# A nanobody against phosphocarrier protein HPr

HPr is a small phosphoryl carrier of the bacterial phosphotransferase system, here taken from an Actinomycetota bacterium. The site is mostly helical and mixes charged side chains with nonpolar patches.

Target sequence: MTYTASVTVTDQLGLHARPAAQIAKLVKSAIEANPALVVTFKHTSGKQAQAKSALMLMALGAKSGESVEIQIEGTSDEAAAALVADIQGFLIE

Starting nanobody: QVQLVESGGGSVQAGGSLRLSCAASGYTSSILQMAWFRQAPGKGDERVAVILLRAGLTNYADSVKGRFTISQDNAKNTVYLQMNSLKPEDTALYYCASRDLRSVSLDWDNWGQGTQVTVSS

Backbone model:
Amino acid sequence: MTYTASVTVTDQLGLHARPAAQIAKLVKSAIEANPALVVTFKHTSGKQAQAKSALMLMALGAKSGESVEIQIEGTSDEAAAALVADIQGFLIE
Amino acid sequence: QVQLVESGGGSVQAGGSLRLSCAASGYTSSILQMAWFRQAPGKGDERVAVILLRAGLTNYADSVKGRFTISQDNAKNTVYLQMNSLKPEDTALYYCASRDLRSVSLDWDNWGQGTQVTVSS
Repeated sequence: MTYTASVTVTDQLGLHARPAAQIAKLVKSAIEANPALVVTFKHTSGKQAQAKSALMLMALGAKSGESVEIQIEGTSDEAAAALVADIQGFLIE
Repeated sequence: QVQLVESGGGSVQAGGSLRLSCAASGYTSSILQMAWFRQAPGKGDERVAVILLRAGLTNYADSVKGRFTISQDNAKNTVYLQMNSLKPEDTALYYCASRDLRSVSLDWDNWGQGTQVTVSS
């Protein structure tokens, strides 16, 4: 039960502090409603981040123009798709 | 700023039903999550239901599971609390809260003033 999607970082500063904080708050809020939820970012470098951690997200080093893979476990495909849509919105500047 | 206005409270006999509404206005696009809380006389606040907007993820306090349902109407920026099989111990001031993007804290950012629910035996 793993939902997988690819999103593109179009913010010119990459996955920096502001979008990282927005993503982490969304994910922490979702986990509060559904404790089984796990959201993981995977970068083509092989690095991974738990999306509830803004610090881990920034440590991915994702640059403007790069795509990252998002894996979501513990929820329905419909809810996962809605979360990815919100995350994509945070990555556009 | 976000304003939250509750409605739908009232008096009902045990076993009855009520539907509460929480209408959000103002800067509503920033809202991530909404919740219903209740406060009975002499008791602390209890979060009875929470919903993550858009994704629709919900959670309930054990005391209301199976009896209360939180739902959303995205077009109206409104969440509802359907309360079935009401008991006298459900008597409380019910109020809603929202959590939004404008702060990094997981604290609840906005609070309504509440609507009274009274359940008589």

Numbering is sequential along each chain, not by an antibody scheme. At the start, the binder's CDR3 loop gathers around target K25, CDR1 touches target S29, and CDR2 reaches target A30, L83 and D86.

All structures and outcomes here are computed predictions, plausible but unmeasured. Each binder mutant is made from the best design so far, compared with it, and kept only if it ranks higher.

## The CDR2 patch and the loop around target K25

What do L57M, L101Y and S105G do together? They are predicted to be tolerated, and the starting design stays. Methionine keeps target A30 and extends to L37, T75 and L83, while tyrosine holds target F90 but releases Q22. Binder D109 loses its salt bridge to target K25, so gains and losses may cancel.

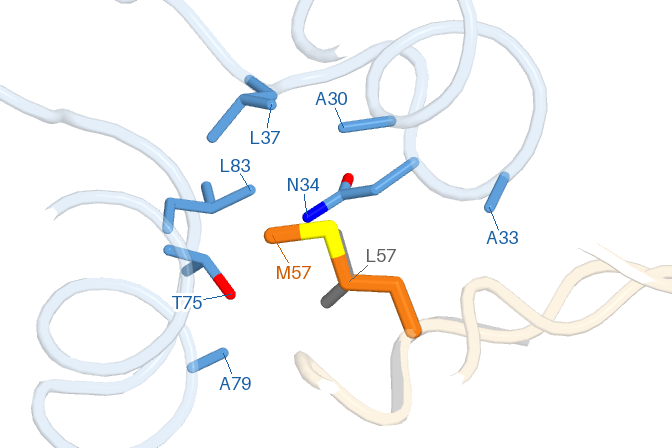
L57M, with the old side chain gray, the new one orange, and target residues including A30, L37 and L83 blue. Only one of the repeated predictions is pictured each time, with dashes for its possible hydrogen bonds; a bond that most other predictions lack is treated as absent in the text.

How does L57I fare with S105M? The mutant ranks lower. Isoleucine trades target A30 for A33, N34 and A79. Binder position 105 keeps its backbone hydrogen bond to target K25, but binder S103 loses its side-chain bond there, a possible cost.

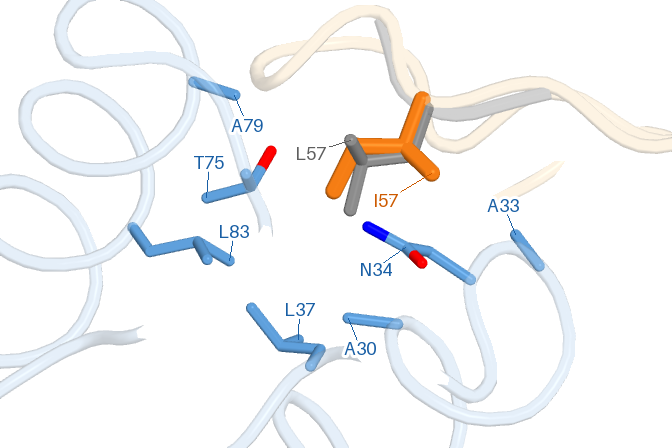
L57I beside target A30, A33, N34 and A79.

What follows from R99K, V104E and S105N? They are predicted to be damaging. Lysine preserves the salt bridge to target E32 but lacks arginine's packing against target K25, and the glutamate finds no lasting partner. Charge may be only part of what binder R99 supplies.

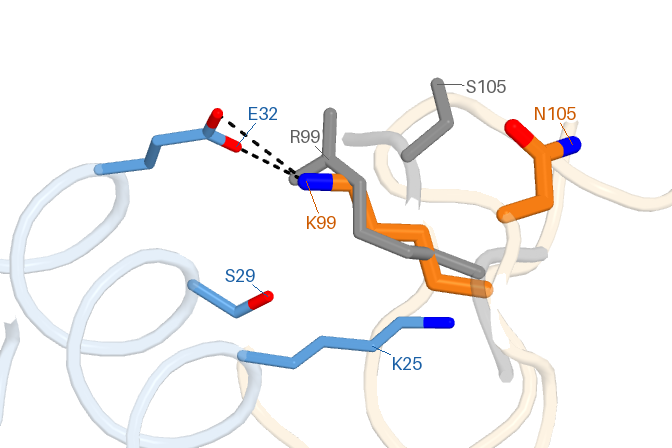
R99K and S105N near target K25, S29 and E32.

What if L57M comes with S103T and L106V? This mutant is inferior by the score. Methionine again reaches further, and threonine keeps serine's bonds to target K25. The shorter valine, however, only grazes target K28, where leucine lay snugly, which may contribute.

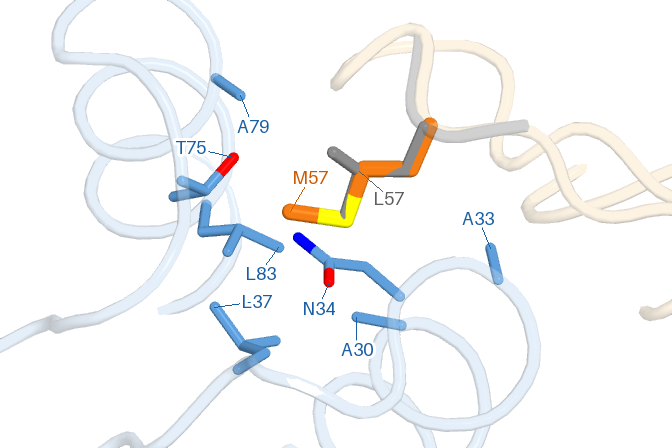
L57M among target A30, L37, T75 and L83.

How do L52P, R99N and S103P compare? They rank far lower, and the binder cannot be placed reliably. The original residues cover target L26, S29 and A30, pair with E32 and bond to K25. Proline restricts the backbone and lacks an amide hydrogen, so either loop could be distorted.

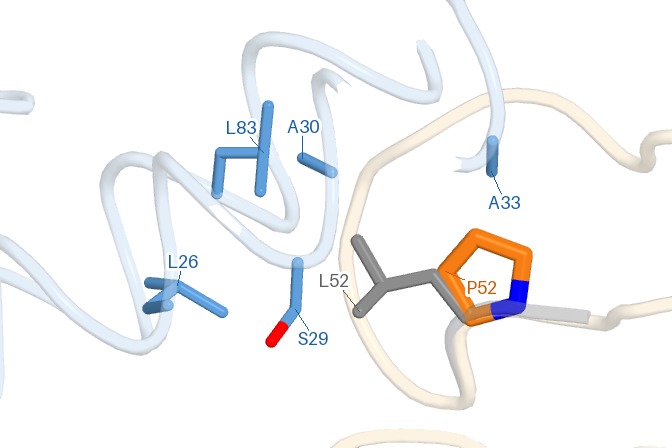
L52P laid onto the earlier design's pose, near target L26, S29 and A30.

What about the aromatic pair R99W and L106F? It ranks lower. The binder shifts: tryptophan lies against target K25 and F90 without the salt bridge to E32, and phenylalanine leaves target K28 for A21 and Q22. The new packing apparently fails to repay these losses.

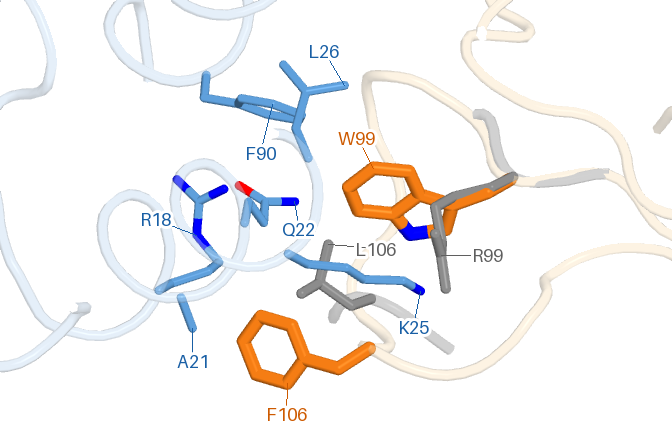
R99W and L106F near target A21, K25 and F90, with the old binder laid onto the new pose.

What happens with L52G and L106V? The pair is predicted to be severely damaging, with no dependable placement. Glycine removes the side chain resting on target L26, S29 and A30, and valine shortens the one on target K28. Lost nonpolar contact is a likely cause.

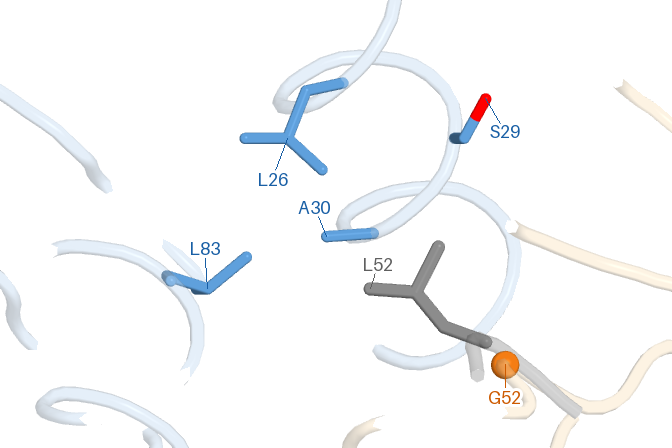
L52G beside target L26, S29 and A30.

## CDR1 and the edge near target A33

Where do L32M and N59S leave the design? It ranks about level, so neither is kept. Binder residue 32 moves from target K25 and L26 to D86 and F90. Serine still touches target A33 but lacks asparagine's hydrogen bond to its backbone, which seems dispensable here.

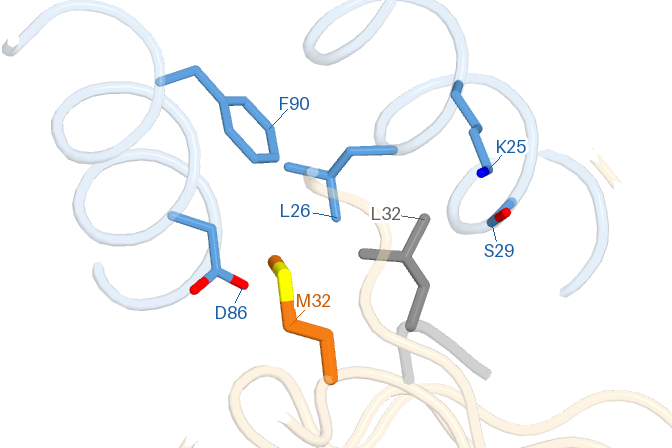
L32M among target K25, L26, D86 and F90.

What is the effect of L57W with N59Y? The mutant is far inferior by the score, and its position on the target is uncertain. Large rings replace side chains that sat against target A30 and A33, so crowding is plausible.

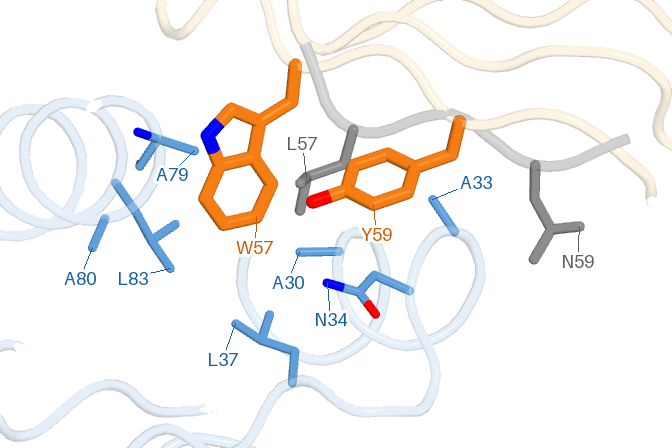
L57W and N59Y near target A30, A33 and A79.

And L57V with S103T? This mutant ranks far lower and has no trustworthy pose. Valine may fall short of leucine's contact with target A30. Threonine keeps its bonds to target K25 in an earlier mutant, but that one also ranks lower, so neither mutation is cleared.

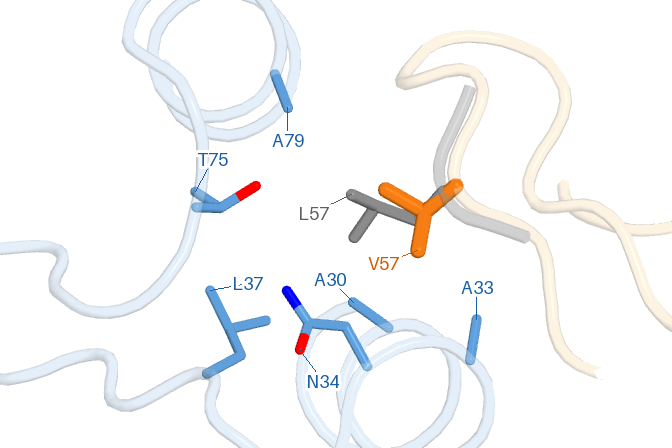
L57V near target A30, A33 and L37.

## CDR3 and CDR1 along the target helix

What do L101I, S103G and V104T bring? They are predicted to be strongly advantageous, and this mutant becomes the best design so far. Isoleucine keeps target F90 and releases Q22, while threonine settles against target A21, which valine only brushed.

Glycine gives up serine's bonds to target K25, but the backbone of binder R102 now bonds to that lysine, and binder R99 gains a hydrogen bond to target S29. Glycine's flexibility may let the loop reseat, though no mutation can be credited alone.

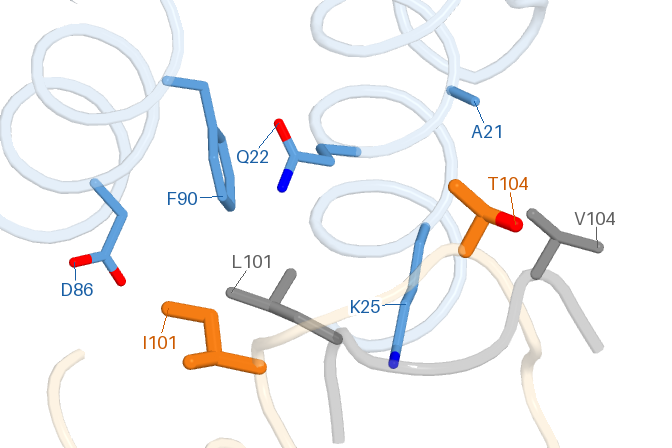
L101I and V104T near target A21, Q22, K25 and F90.

How do Q33M and D107S fare on this background? The mutant is superior by the score, and both are carried forward. Methionine rests on target S29 without glutamine's hydrogen bond, and binder position 107 has no stable contact before or after. The contacts do not explain the gain.

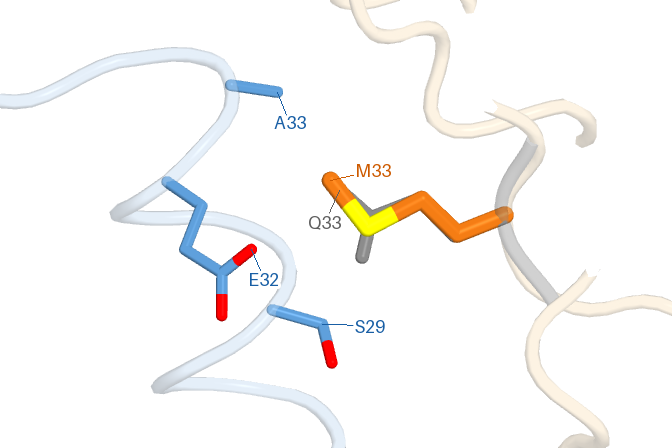
Q33M beside target S29, E32 and A33.

What if M33Q accompanies L53K? The mutant ranks far lower. Glutamine regains its bond to the backbone of target S29, while binder position 53 makes no lasting contact with either side chain. The cause is unclear, but a restored hydrogen bond does not ensure a better design.

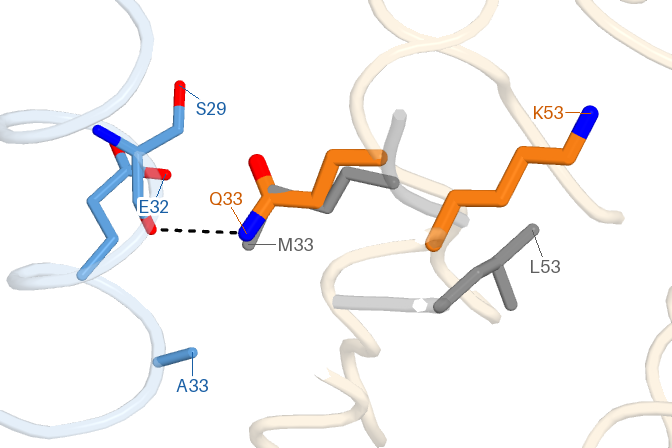
M33Q and L53K, with target S29, E32 and A33.

## CDR2 and CDR3 across the site

What comes of N59S, R99T and G103R? They are predicted to be highly damaging, leaving no reliable pose. Threonine cannot reproduce arginine's salt bridge to target E32, and a bulky cation replacing glycine near target K25 may be repelled. N59S is tolerated in earlier company, making it a less likely cause.

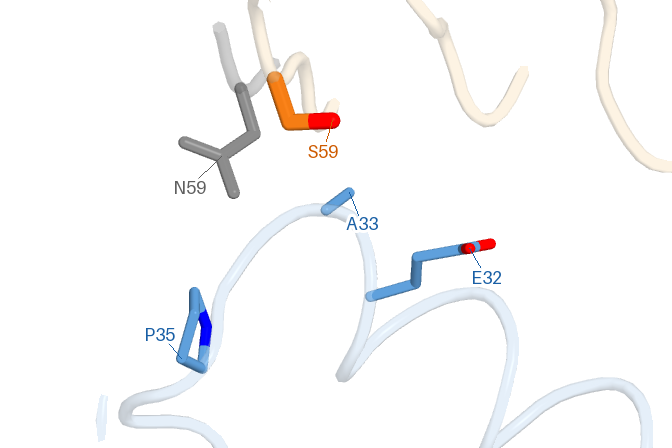
N59S beside target E32, A33 and P35.

How does L57M do with I101K and R102A? The mutant ranks lower. Methionine exchanges target A33 and A79 for A30, L37, T75 and L83, and alanine retains the backbone bond to target K25. Lysine still meets target F90, but its charge may suit that ring poorly, and binder T104 loses target A21.

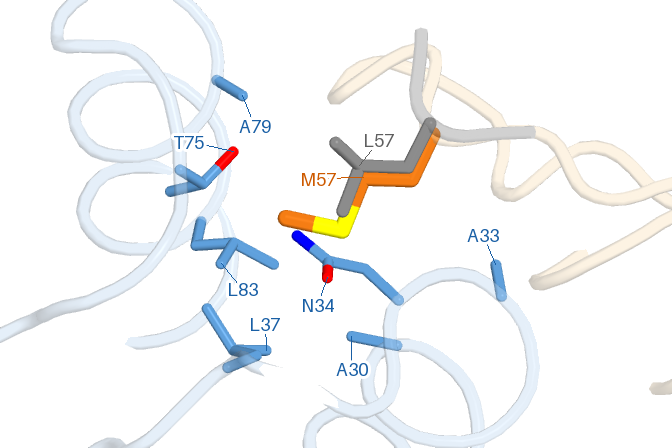
L57M near target A30, A33, A79 and L83.

What about A55F with R99T? The pair is far inferior by the score, with no credible placement. Alanine fits against target A79 and L83, where a ring may lack room, and threonine again removes the charge that pairs with target E32. Either could be responsible.

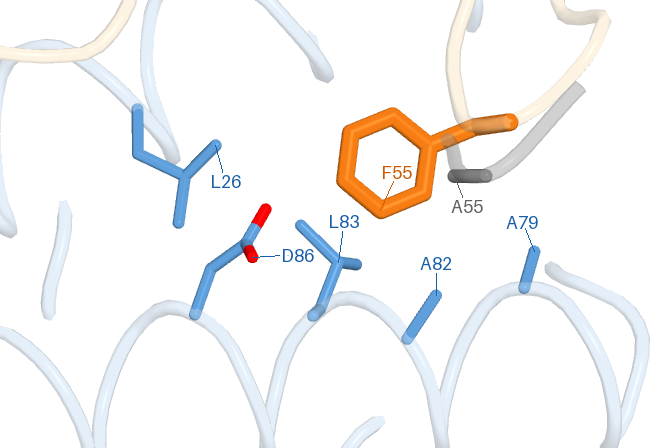
A55F near target A79, A82 and L83.

Where do V50F, S105Q and W108R rank? They rank lower. Phenylalanine spreads from target A33 onto S29 and E32, but the binder shifts and its L57 leaves target A33 and A79. Glutamine loses the backbone bond to target K25, and arginine finds no steady partner. Local gains may be outweighed by this displacement.

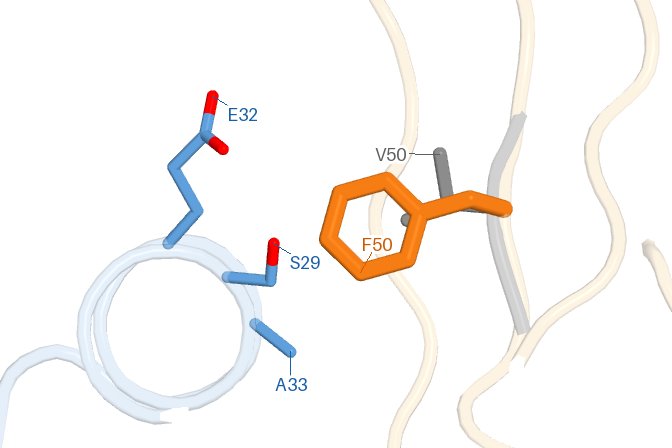
V50F near target S29, E32 and A33, with the old binder laid onto the new pose.

What do M33G and G103S do? They are predicted to be damaging. Glycine abandons target S29. Serine recovers its bonds to target K25 as binder R102 loses its own, suggesting that these are alternative ways of holding the lysine.

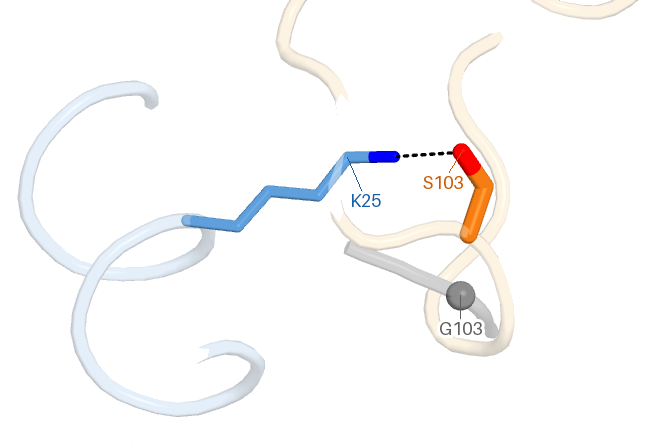
G103S beside target K25.

How do M33Q, R99H and D100T compare? They rank far lower. Glutamine hydrogen-bonds to target S29, and histidine bonds to target Q22 but forms no salt bridge with E32. Threonine loses aspartate's backbone bond to target K25, and CDR2 lets go of target A79, so the cost may be spread across the interface.

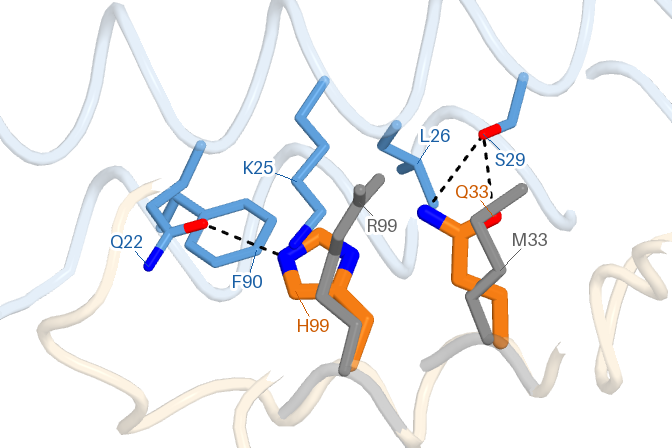
R99H and M33Q near target Q22, K25 and S29, with the old binder laid onto the new pose.

## The whole interface

The best design overall carries Q33M, L101I, S103G, V104T and D107S. It ranks far higher than the start, and its interface is predicted with confidence.

Final nanobody: QVQLVESGGGSVQAGGSLRLSCAASGYTSSILMMAWFRQAPGKGDERVAVILLRAGLTNYADSVKGRFTISQDNAKNTVYLQMNSLKPEDTALYYCASRDIRGTSLSWDNWGQGTQVTVSS

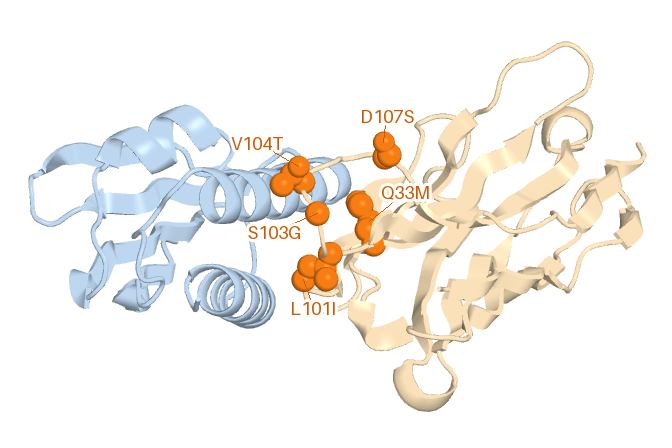
The final complex, with the target pale blue, the binder pale orange, and side chains that differ from the start as orange spheres.

The predictions favor a CDR3 that holds target K25 through the backbone of binder residues 100, 102 and 105, with glycine at 103. Around it, binder I101 offers a nonpolar surface to target F90, binder T104 fits target A21, and binder L106 reaches target K28. They also favor arginine at binder position 99, which touches target K25, bonds to target S29 and joins binder R47 in pairing with target E32. Every mutant replacing R99 ranks lower, though each carries other mutations too.

Elsewhere, the favored binder lays nonpolar M33 and L52 against target S29, a small A55 against target A79 and L83, and L57 against target A33 and A79. Binder R54 supplies a positive charge for target D86.

The predictions argue against proline or glycine at binder position 52, large rings at 50, 55, 57 or 59, and beta-branched residues at 57, although all these warnings come from combined mutations. They favor keeping the loops seated together over adding bulk or a hydrogen bond for its own sake.